# Mutations in a helical minibinder against an MmcQ/YjbR family protein

The target was an MmcQ/YjbR family DNA-binding protein from Bacteroidota.

Target sequence: MEEQYFNEIRKRFCSNATEIEEGKMMSFEAIKYKRKVFAFFTGNKKMVFKLGKEFNPDTQDFDINVFNPYVKRAPFNGWFEVPYSAKEYWPTLTEKSLSLLKSEM

Starting binder sequence: NEIIDEIENAAEMFIDIVKDGEDPEESMKSLELMLKKLKAMIEEARKKLDEEELEELRSVIENFLNKVKQIREKKPDFFSEEMIEILKSLLQ

Predicted complex (target, then binder):
């Protein structure tokens, strides 16, 4: 269910633009824009998004935390993880991370 | 090239984490593990890539090491001696 929903989101974004492609981030299935990963799906049944270091997860009313692949409590580094229990935010956060990446290019 | 793209994206995540990190004690273990993974990915890539692709990989690694050098000048306490040895080995 978790991976299937990620796959549905990835297919939707890839079908809407030729610059958006499937990819990999450290062996995790990912979404790329012009070769750069902006979102991916972990083995812990969560999606991870690049939202930038100014994004504050503590002001959100859903479960979102800083992502670090090796440490559970890491300082803000611009990458954030969202569990499947908050999956209603996955599509919006995918769009937000894509928009950020486009603005930086 | 998907193999090179994956390496470049992993390297950029390492840069993001170390550049914006504030506490070396909390970060150092994860950064060391990320570098070990990155090294393993590079070693696997060398087994699969042709000569032209290996030149592209070398360029990606050199760009990464240059960015790391700039960060090390500002944040030397984020880099263990093991991490430094891993970094020196990446262009082999």
């Amino acid at each position: 269910m978790e991976e299937q929903y990620f796959n549905e989101i990835r297919k939707r974004f890839c079908s809407n633009a030729t610059e958006i492609e499937e990819g990999k981030m450290m062996s995790f299935e990912a979404i790329k824009y012009k070769r750069k990963v902006f979102a991916f799906f972990t083995g812990n049944k969560k999606m991870v998004f690049k939202l930038g270091k100014e994004f504050n997860p503590d002001t959100q009313d859903f479960d979102i935390n800083v992502f670090n692949p090796y440490v559970k409590r890491a300082p803000f580094n611009g990458w954030f993880e969202v569990p499947y229990s908050a999956k209603e935010y996955w599509p919006t956060l995918t769009e937000k991370s894509l928009s950020l990446l486009k603005s930086e290019m | 090239n998907e193999i090179i793209d994956e390496i470049e994206n992993a390297a950029e995540m390492f840069i993001d984490i170390v550049k914006d990190g504030e506490d070396p004690e909390e970060s150092m273990k994860s950064l060391e593990l990320m570098l070990k993974k990155l090294k393993a990915m590079i070693e696997e890539a060398r087994k699969k890539l042709d000569e032209e692709e290996l030149e592209e990989l070398r360029s990606v690694i050199e760009n990464f090491l240059n960015k790391v050098k700039q960060i090390r000048e500002k944040k030397p306490d984020f880099f263990s001696e093991e991490m430094i040895e891993i970094l020196k080995s990446l262009l082999q």

All structures were computed, and each gain, loss or retention of binding was a prediction rather than a measurement.

## 1. E6->D and S30->E

In the starting design, the first baseline, helix 1 residue E6 lay against target K24 and hydrogen-bonded to the backbone of target S27. Helix 2 residue S30 hydrogen-bonded to target N68 and touched Y70 and V71.

Binding was predicted to weaken relative to the baseline, which was kept. Both hydrogen bonds disappeared, as did salt bridges to target K32 and R35. Aspartate may have been too short to reach S27, though either mutation could have been responsible.

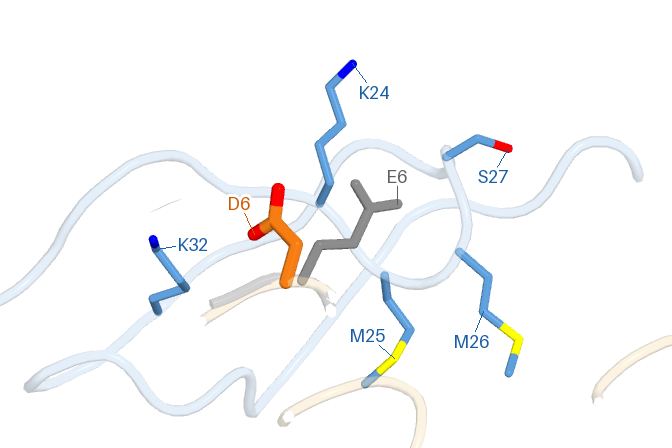
E6->D near target K24, S27 and K32, with the old side chain gray, the new one orange and target residues blue. Here and below, any dashes link polar atoms that lie close in one sampled model; some don't hold up in repeat predictions, and the text doesn't count them.

## 2. E6->R and I17->S

Both mutations lay in helix 1, where E6 engaged target K24 and S27, and I17 rested on target N77.

With this pair, predicted affinity fell, and the variant was dropped. R6 hydrogen-bonded to the backbone of target M26, S17 only grazed the target, and binder D20 lost its salt bridge to target K53. Placing a positive charge beside target K24 may have been unfavorable.

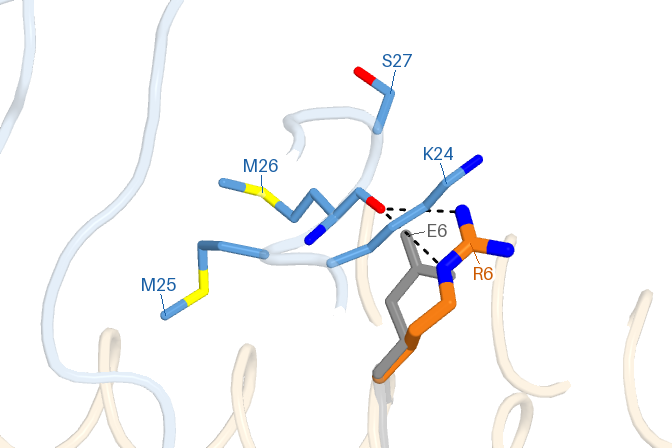
E6->R beside target K24, M26 and S27.

## 3. N9->E, M13->F, D16->E and K37->G

Binder N9 hydrogen-bonded to the backbone of target R35 and V37, while M13 nestled among target M25, F40, F67 and W79. Binder D16 paired with target K50, and K37 touched target M26.

Predicted binding went down sharply, and the baseline stood. No reliable pose emerged, so the cause remained open. Glutamate lacks asparagine's hydrogen-bond donor, phenylalanine is more rigid than methionine, and glycine destabilizes helices.

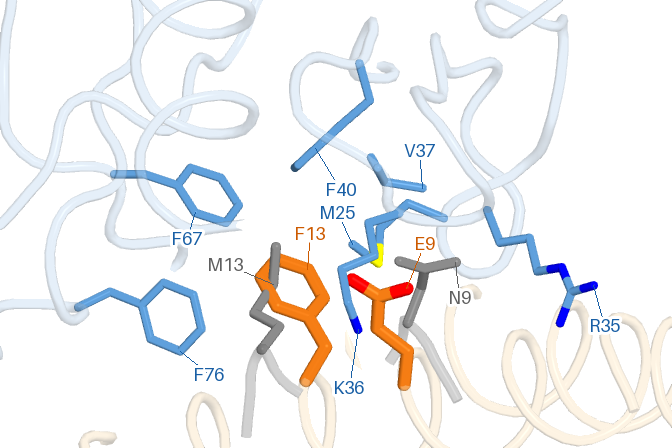
M13->F and N9->E with target M25, R35, V37, F40 and F67.

## 4. D16->E and E26->K

Binder D16 formed a salt bridge with target K50 and a hydrogen bond with W79. In helix 2, E26 only brushed target V71, R73 and P75.

For this variant, predicted binding was higher, and it became the baseline. E16 kept the salt bridge without the W79 bond, and K26 made a backbone-to-backbone hydrogen bond with target A74. Binder M13 and I17 gained contact with target F76, and K29 with target R73. Closer seating against this target loop may explain the gain.

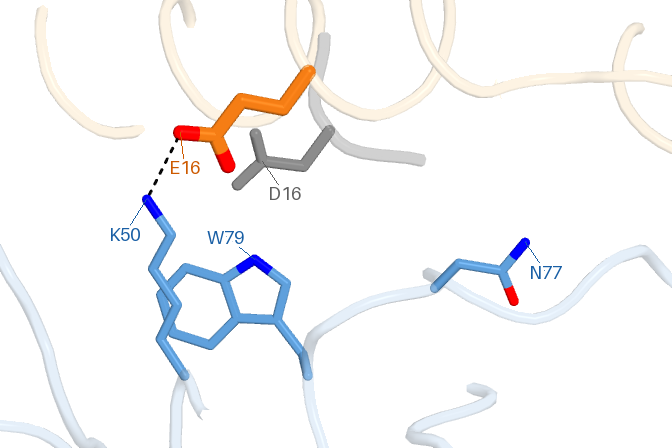
D16->E near target K50, N77 and W79.

## 5. E2->D and I17->A

Near the start of helix 1, E2 paired with target K32 but also approached the like-charged E21. Binder I17 lay against target F76.

With these mutations introduced, predicted affinity rose, and both were carried forward. The shorter residues kept the same partners, so the contacts did not explain the improvement. Alanine's strong preference for helices may have contributed.

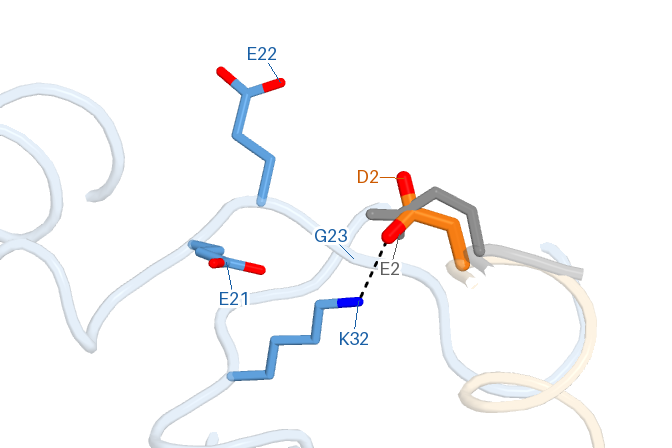
E2->D near target E21 and K32.

## 6. D5->Y and M34->G

Helix 1 residue D5 bridged target K32 and R35, and helix 2 residue M34 covered target M26 and F76.

The complex was predicted to form far less readily, and the variant was set aside. Its pose was uncertain. Removing a complementary charge and a hydrophobic side chain together probably undermined the interface on both helices.

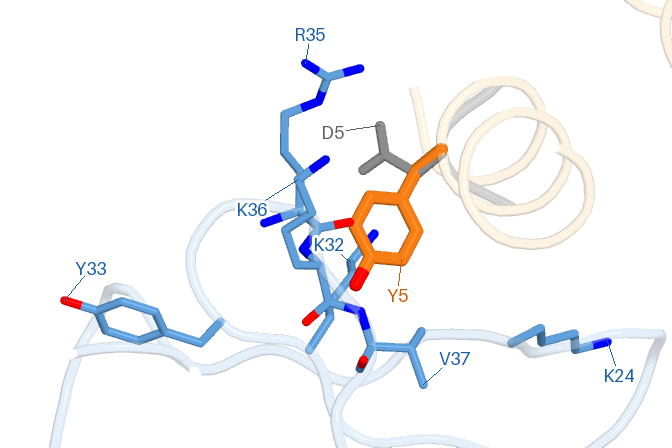
D5->Y near target K32 and R35, with the variant laid onto the earlier design's pose.

## 7. M34->F and F79->I

Binder M34 contacted target M26 and F76, whereas F79, in a binder loop, had no consistent target partner.

Predicted binding was essentially unchanged, and the baseline was retained. F34 covered the same residues, and I79 made no lasting contact. This nonpolar patch apparently accepted an aromatic ring about as well as methionine.

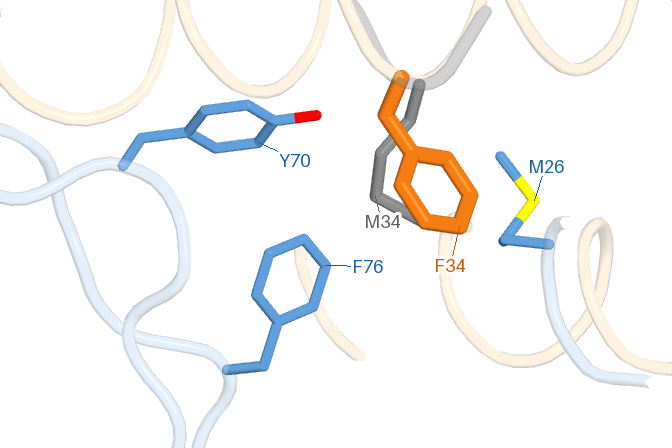
M34->F with target M26, Y70 and F76.

## 8. K26->E and K29->E

In helix 2, K26 shared a backbone hydrogen bond with target A74, and K29 leaned on target R73.

With both charges reversed, predicted affinity stayed about where it was, and the lysines were kept. E26 formed a salt bridge with target R73 in place of the backbone bond, while E29 only skimmed target K72. Gains and losses may have cancelled. The result also hinted that D16->E mattered in variant 4, although it was never tested alone.

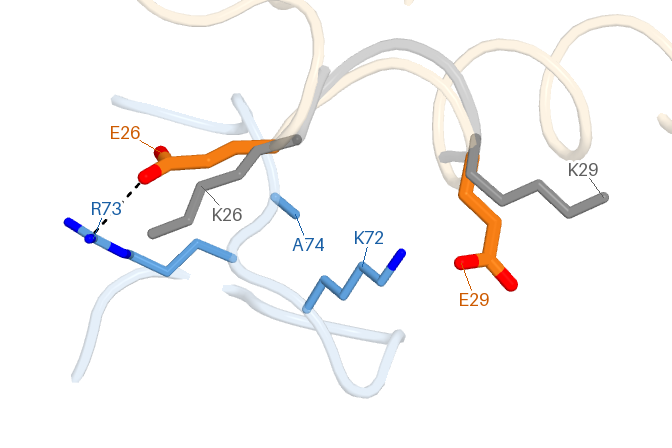
K26->E and K29->E beside target K72, R73 and A74.

## 9. E6->D and A10->L

Binder E6 reached target K24 and the S27 backbone. One helical turn along, A10 sat against target M26.

Predicted binding went down steeply, and neither mutation was adopted. D6 bonded to the backbone of target K24 instead, L10 scarcely met target M25 and M26, and binder M13 lost target F40. Leucine may have been too bulky for this close approach, although E6->D had also appeared in the weakened variant 1.

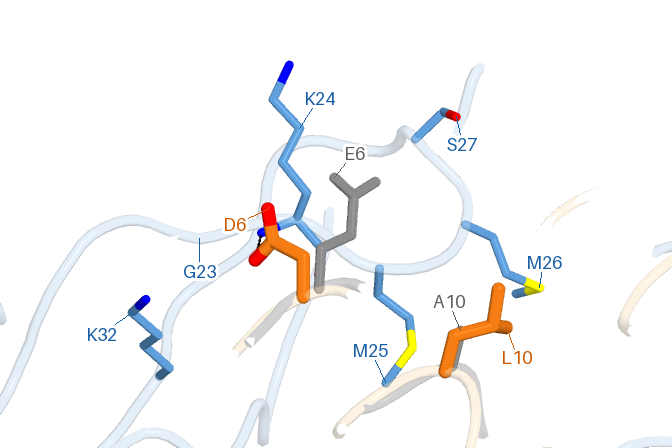
E6->D and A10->L near target K24, M25, M26 and S27.

## 10. D5->S, E8->N, M13->L and E56->L

Binder D5 and E8 both paired with target R35, which helix 3 residue E56 barely reached. Binder M13 occupied the hydrophobic pocket lined by target M25, F40, F67, F76 and W79.

For this combination, predicted binding was much lower, and the baseline remained. No dependable pose was found. Stripping the acids around target R35 was a plausible cause, as was a poor fit of branched leucine in the pocket.

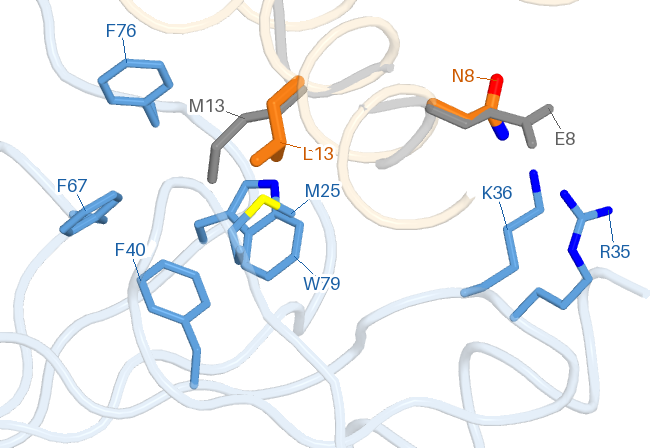
M13->L and E8->N near target R35, F40, F67 and W79, with the variant laid onto the earlier design's pose.

## 11. A17->V and D20->Q

In helix 1, A17 touched target F76, and D20 formed a salt bridge with target K53.

With this pair introduced, predicted affinity fell, so it was discarded. V17 still met F76, and Q20 lay against target K53 and N77 without the salt bridge. The lost charge pairing or valine's lower helix propensity could account for the decline.

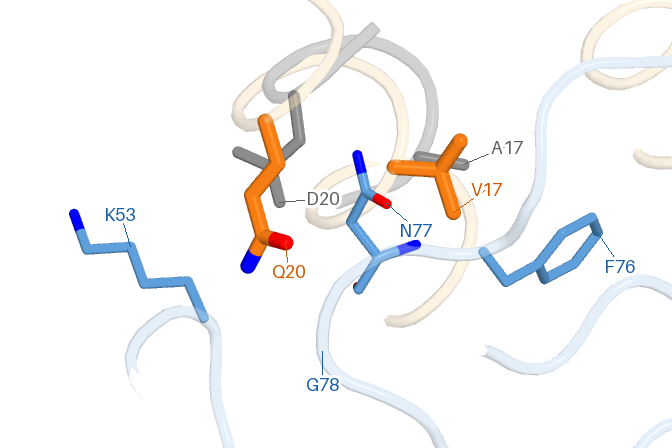
D20->Q and A17->V with target K53, F76 and N77.

## 12. E8->W, K26->Q, S27->W and K37->N

Binder E8 paired with target R35, K26 bonded to the backbone of target A74, and S27 grazed that alanine. Binder K37 touched target M26 and hydrogen-bonded to target S27.

The complex was predicted to form less readily, leaving the baseline in place. W8 lay on target R35 and K36, and W27 on A74, but Q26 and N37 made only glancing contacts. Binder A10, M13 and A17 each lost a hydrophobic partner. Added bulk at the edges apparently did not repay these losses.

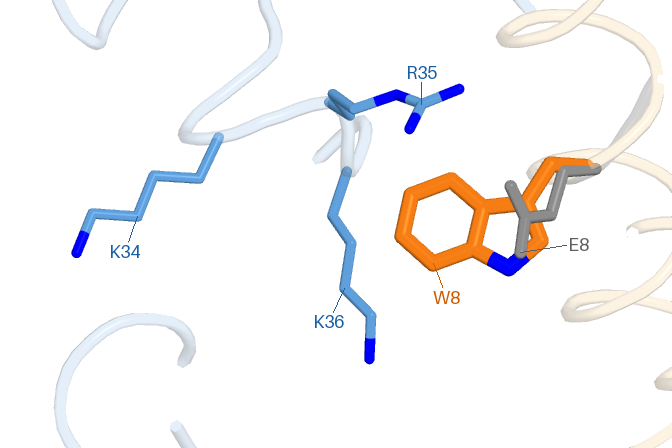
E8->W beside target R35 and K36.

## 13. N9->H and L33->Y

Besides bonding to the backbone of target R35 and V37, binder N9 fitted against target M25 and K36. Helix 2 residue L33 rested on target Y70.

Binding was predicted to be greatly weakened, and the variant was not kept. The modelled pose was unreliable. Histidine may not have reproduced the amide's hydrogen-bond geometry, though the larger Y33 could also have interfered.

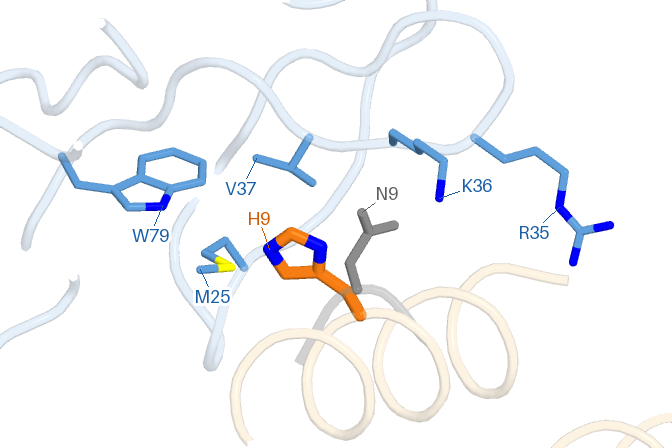
N9->H with target M25, R35, K36 and V37.

## 14. N9->Y and S27->A

Binder N9 held the target backbone at R35 and V37, while binder S27 had only marginal contact with target A74.

With these mutations, predicted affinity fell sharply, and the baseline was unaltered. Again no convincing pose emerged. Because S27 contributed so little contact, N9->Y was the likelier cause. Glutamate, histidine and tyrosine at position 9 had all accompanied large losses, suggesting a need for a compact amide.

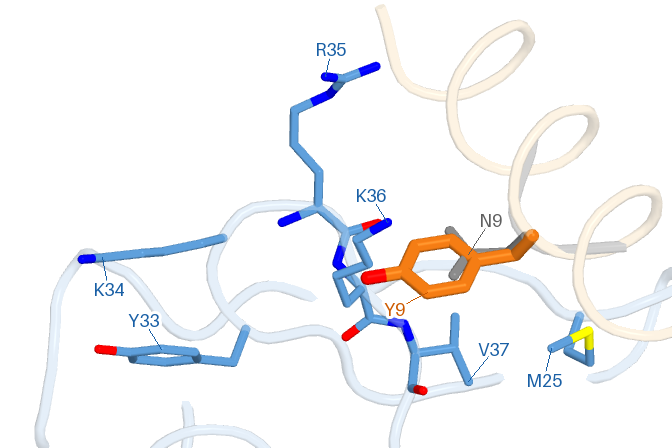
N9->Y near target R35, K36 and V37, with the variant laid onto the earlier design's pose.

## 15. I4->V, K19->V, M34->F and M41->I

Helix 1 residues I4 and K19 had no regular target contacts. In helix 2, M34 covered target M26 and F76, and M41 just reached M26.

Predicted binding went up, and all four mutations entered the baseline. The valines made no steady target contact, F34 kept its partners, and I41 settled against target M26. Binder D20, S30 and K37 gained hydrogen bonds involving backbone atoms, with target N77, A74 and M26 respectively, although M13 lost target F40. Since M34->F had brought no clear gain in variant 7, fuller enclosure of M26 by I41 was a plausible but unproven explanation.

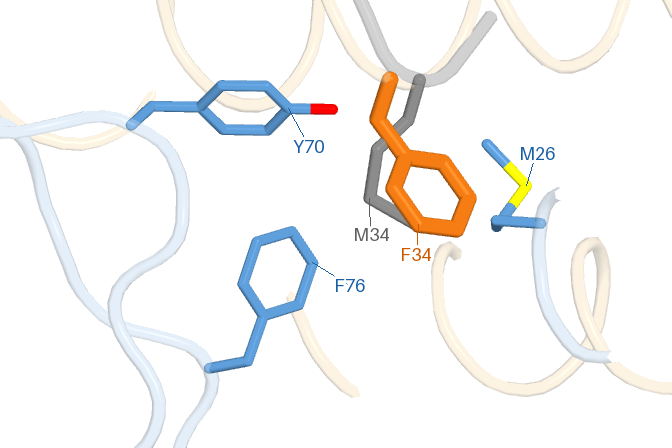
M34->F among target M26, Y70 and F76.

## 16. D5->M and F34->L

Binder D5 formed salt bridges with target K32 and R35, and F34 lay over target M26 and F76.

For this variant, predicted binding was far lower, and it was dropped. Both new residues touched the same partners, but M5 could form no salt bridges. Binder A10 also lost target M26, and M13 lost target F67. As in variants 6 and 10, the missing charge at position 5 was a likely contributor.

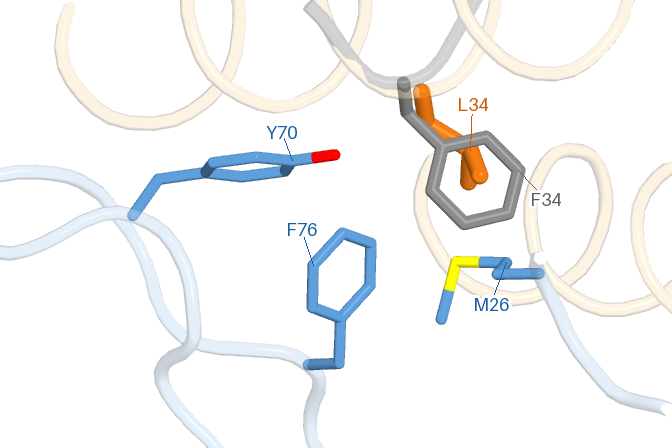
F34->L with target M26, Y70 and F76.

## The resulting design

Variant 15 was the best overall, with a confidently modelled interface and far better predicted binding than the start. It carried E2->D, I4->V, D16->E, I17->A, K19->V, E26->K, M34->F and M41->I.

Final binder sequence: NDIVDEIENAAEMFIEAVVDGEDPEKSMKSLELFLKKLKAIIEEARKKLDEEELEELRSVIENFLNKVKQIREKKPDFFSEEMIEILKSLLQ

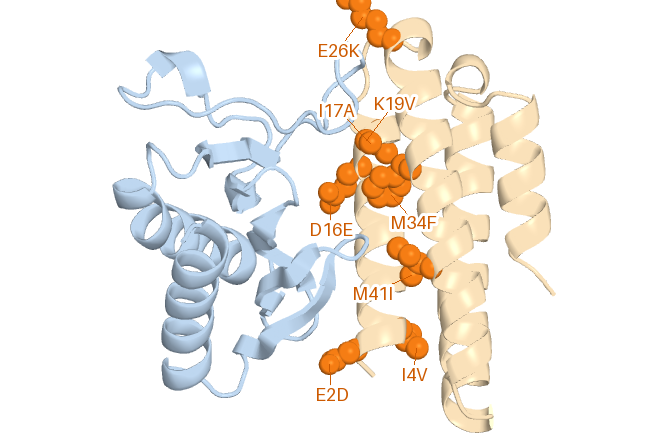
The final complex, with the target pale blue, the binder pale orange and side chains that differ from the start as orange spheres.

## What the target wants from a binder

Because mutations came in groups, individual preferences remained inferences. The predictions favored an acidic stripe along helix 1: binder D2, D5 and E8 facing target K32 and R35, with E12, E16 and D20 facing target K36, K50 and K53. They also favored glutamate at position 6, long enough to reach the target's S27 backbone.

At the center, the favored binder residues were asparagine at 9 for the target backbone at R35 and V37, flexible methionine at 13 for the aromatic pocket, and alanine at 10 and 17. On helix 2, they were L33 and S30 against target Y70, methionine or phenylalanine at 34 over target M26 and F76, and K37 and I41 around M26. Positions 26 and 29 tolerated a joint charge reversal.

The predictions argued against neutralizing the acids, especially D5, replacing N9 or M13, enlarging A10, and putting glycine into the contact face of helix 2.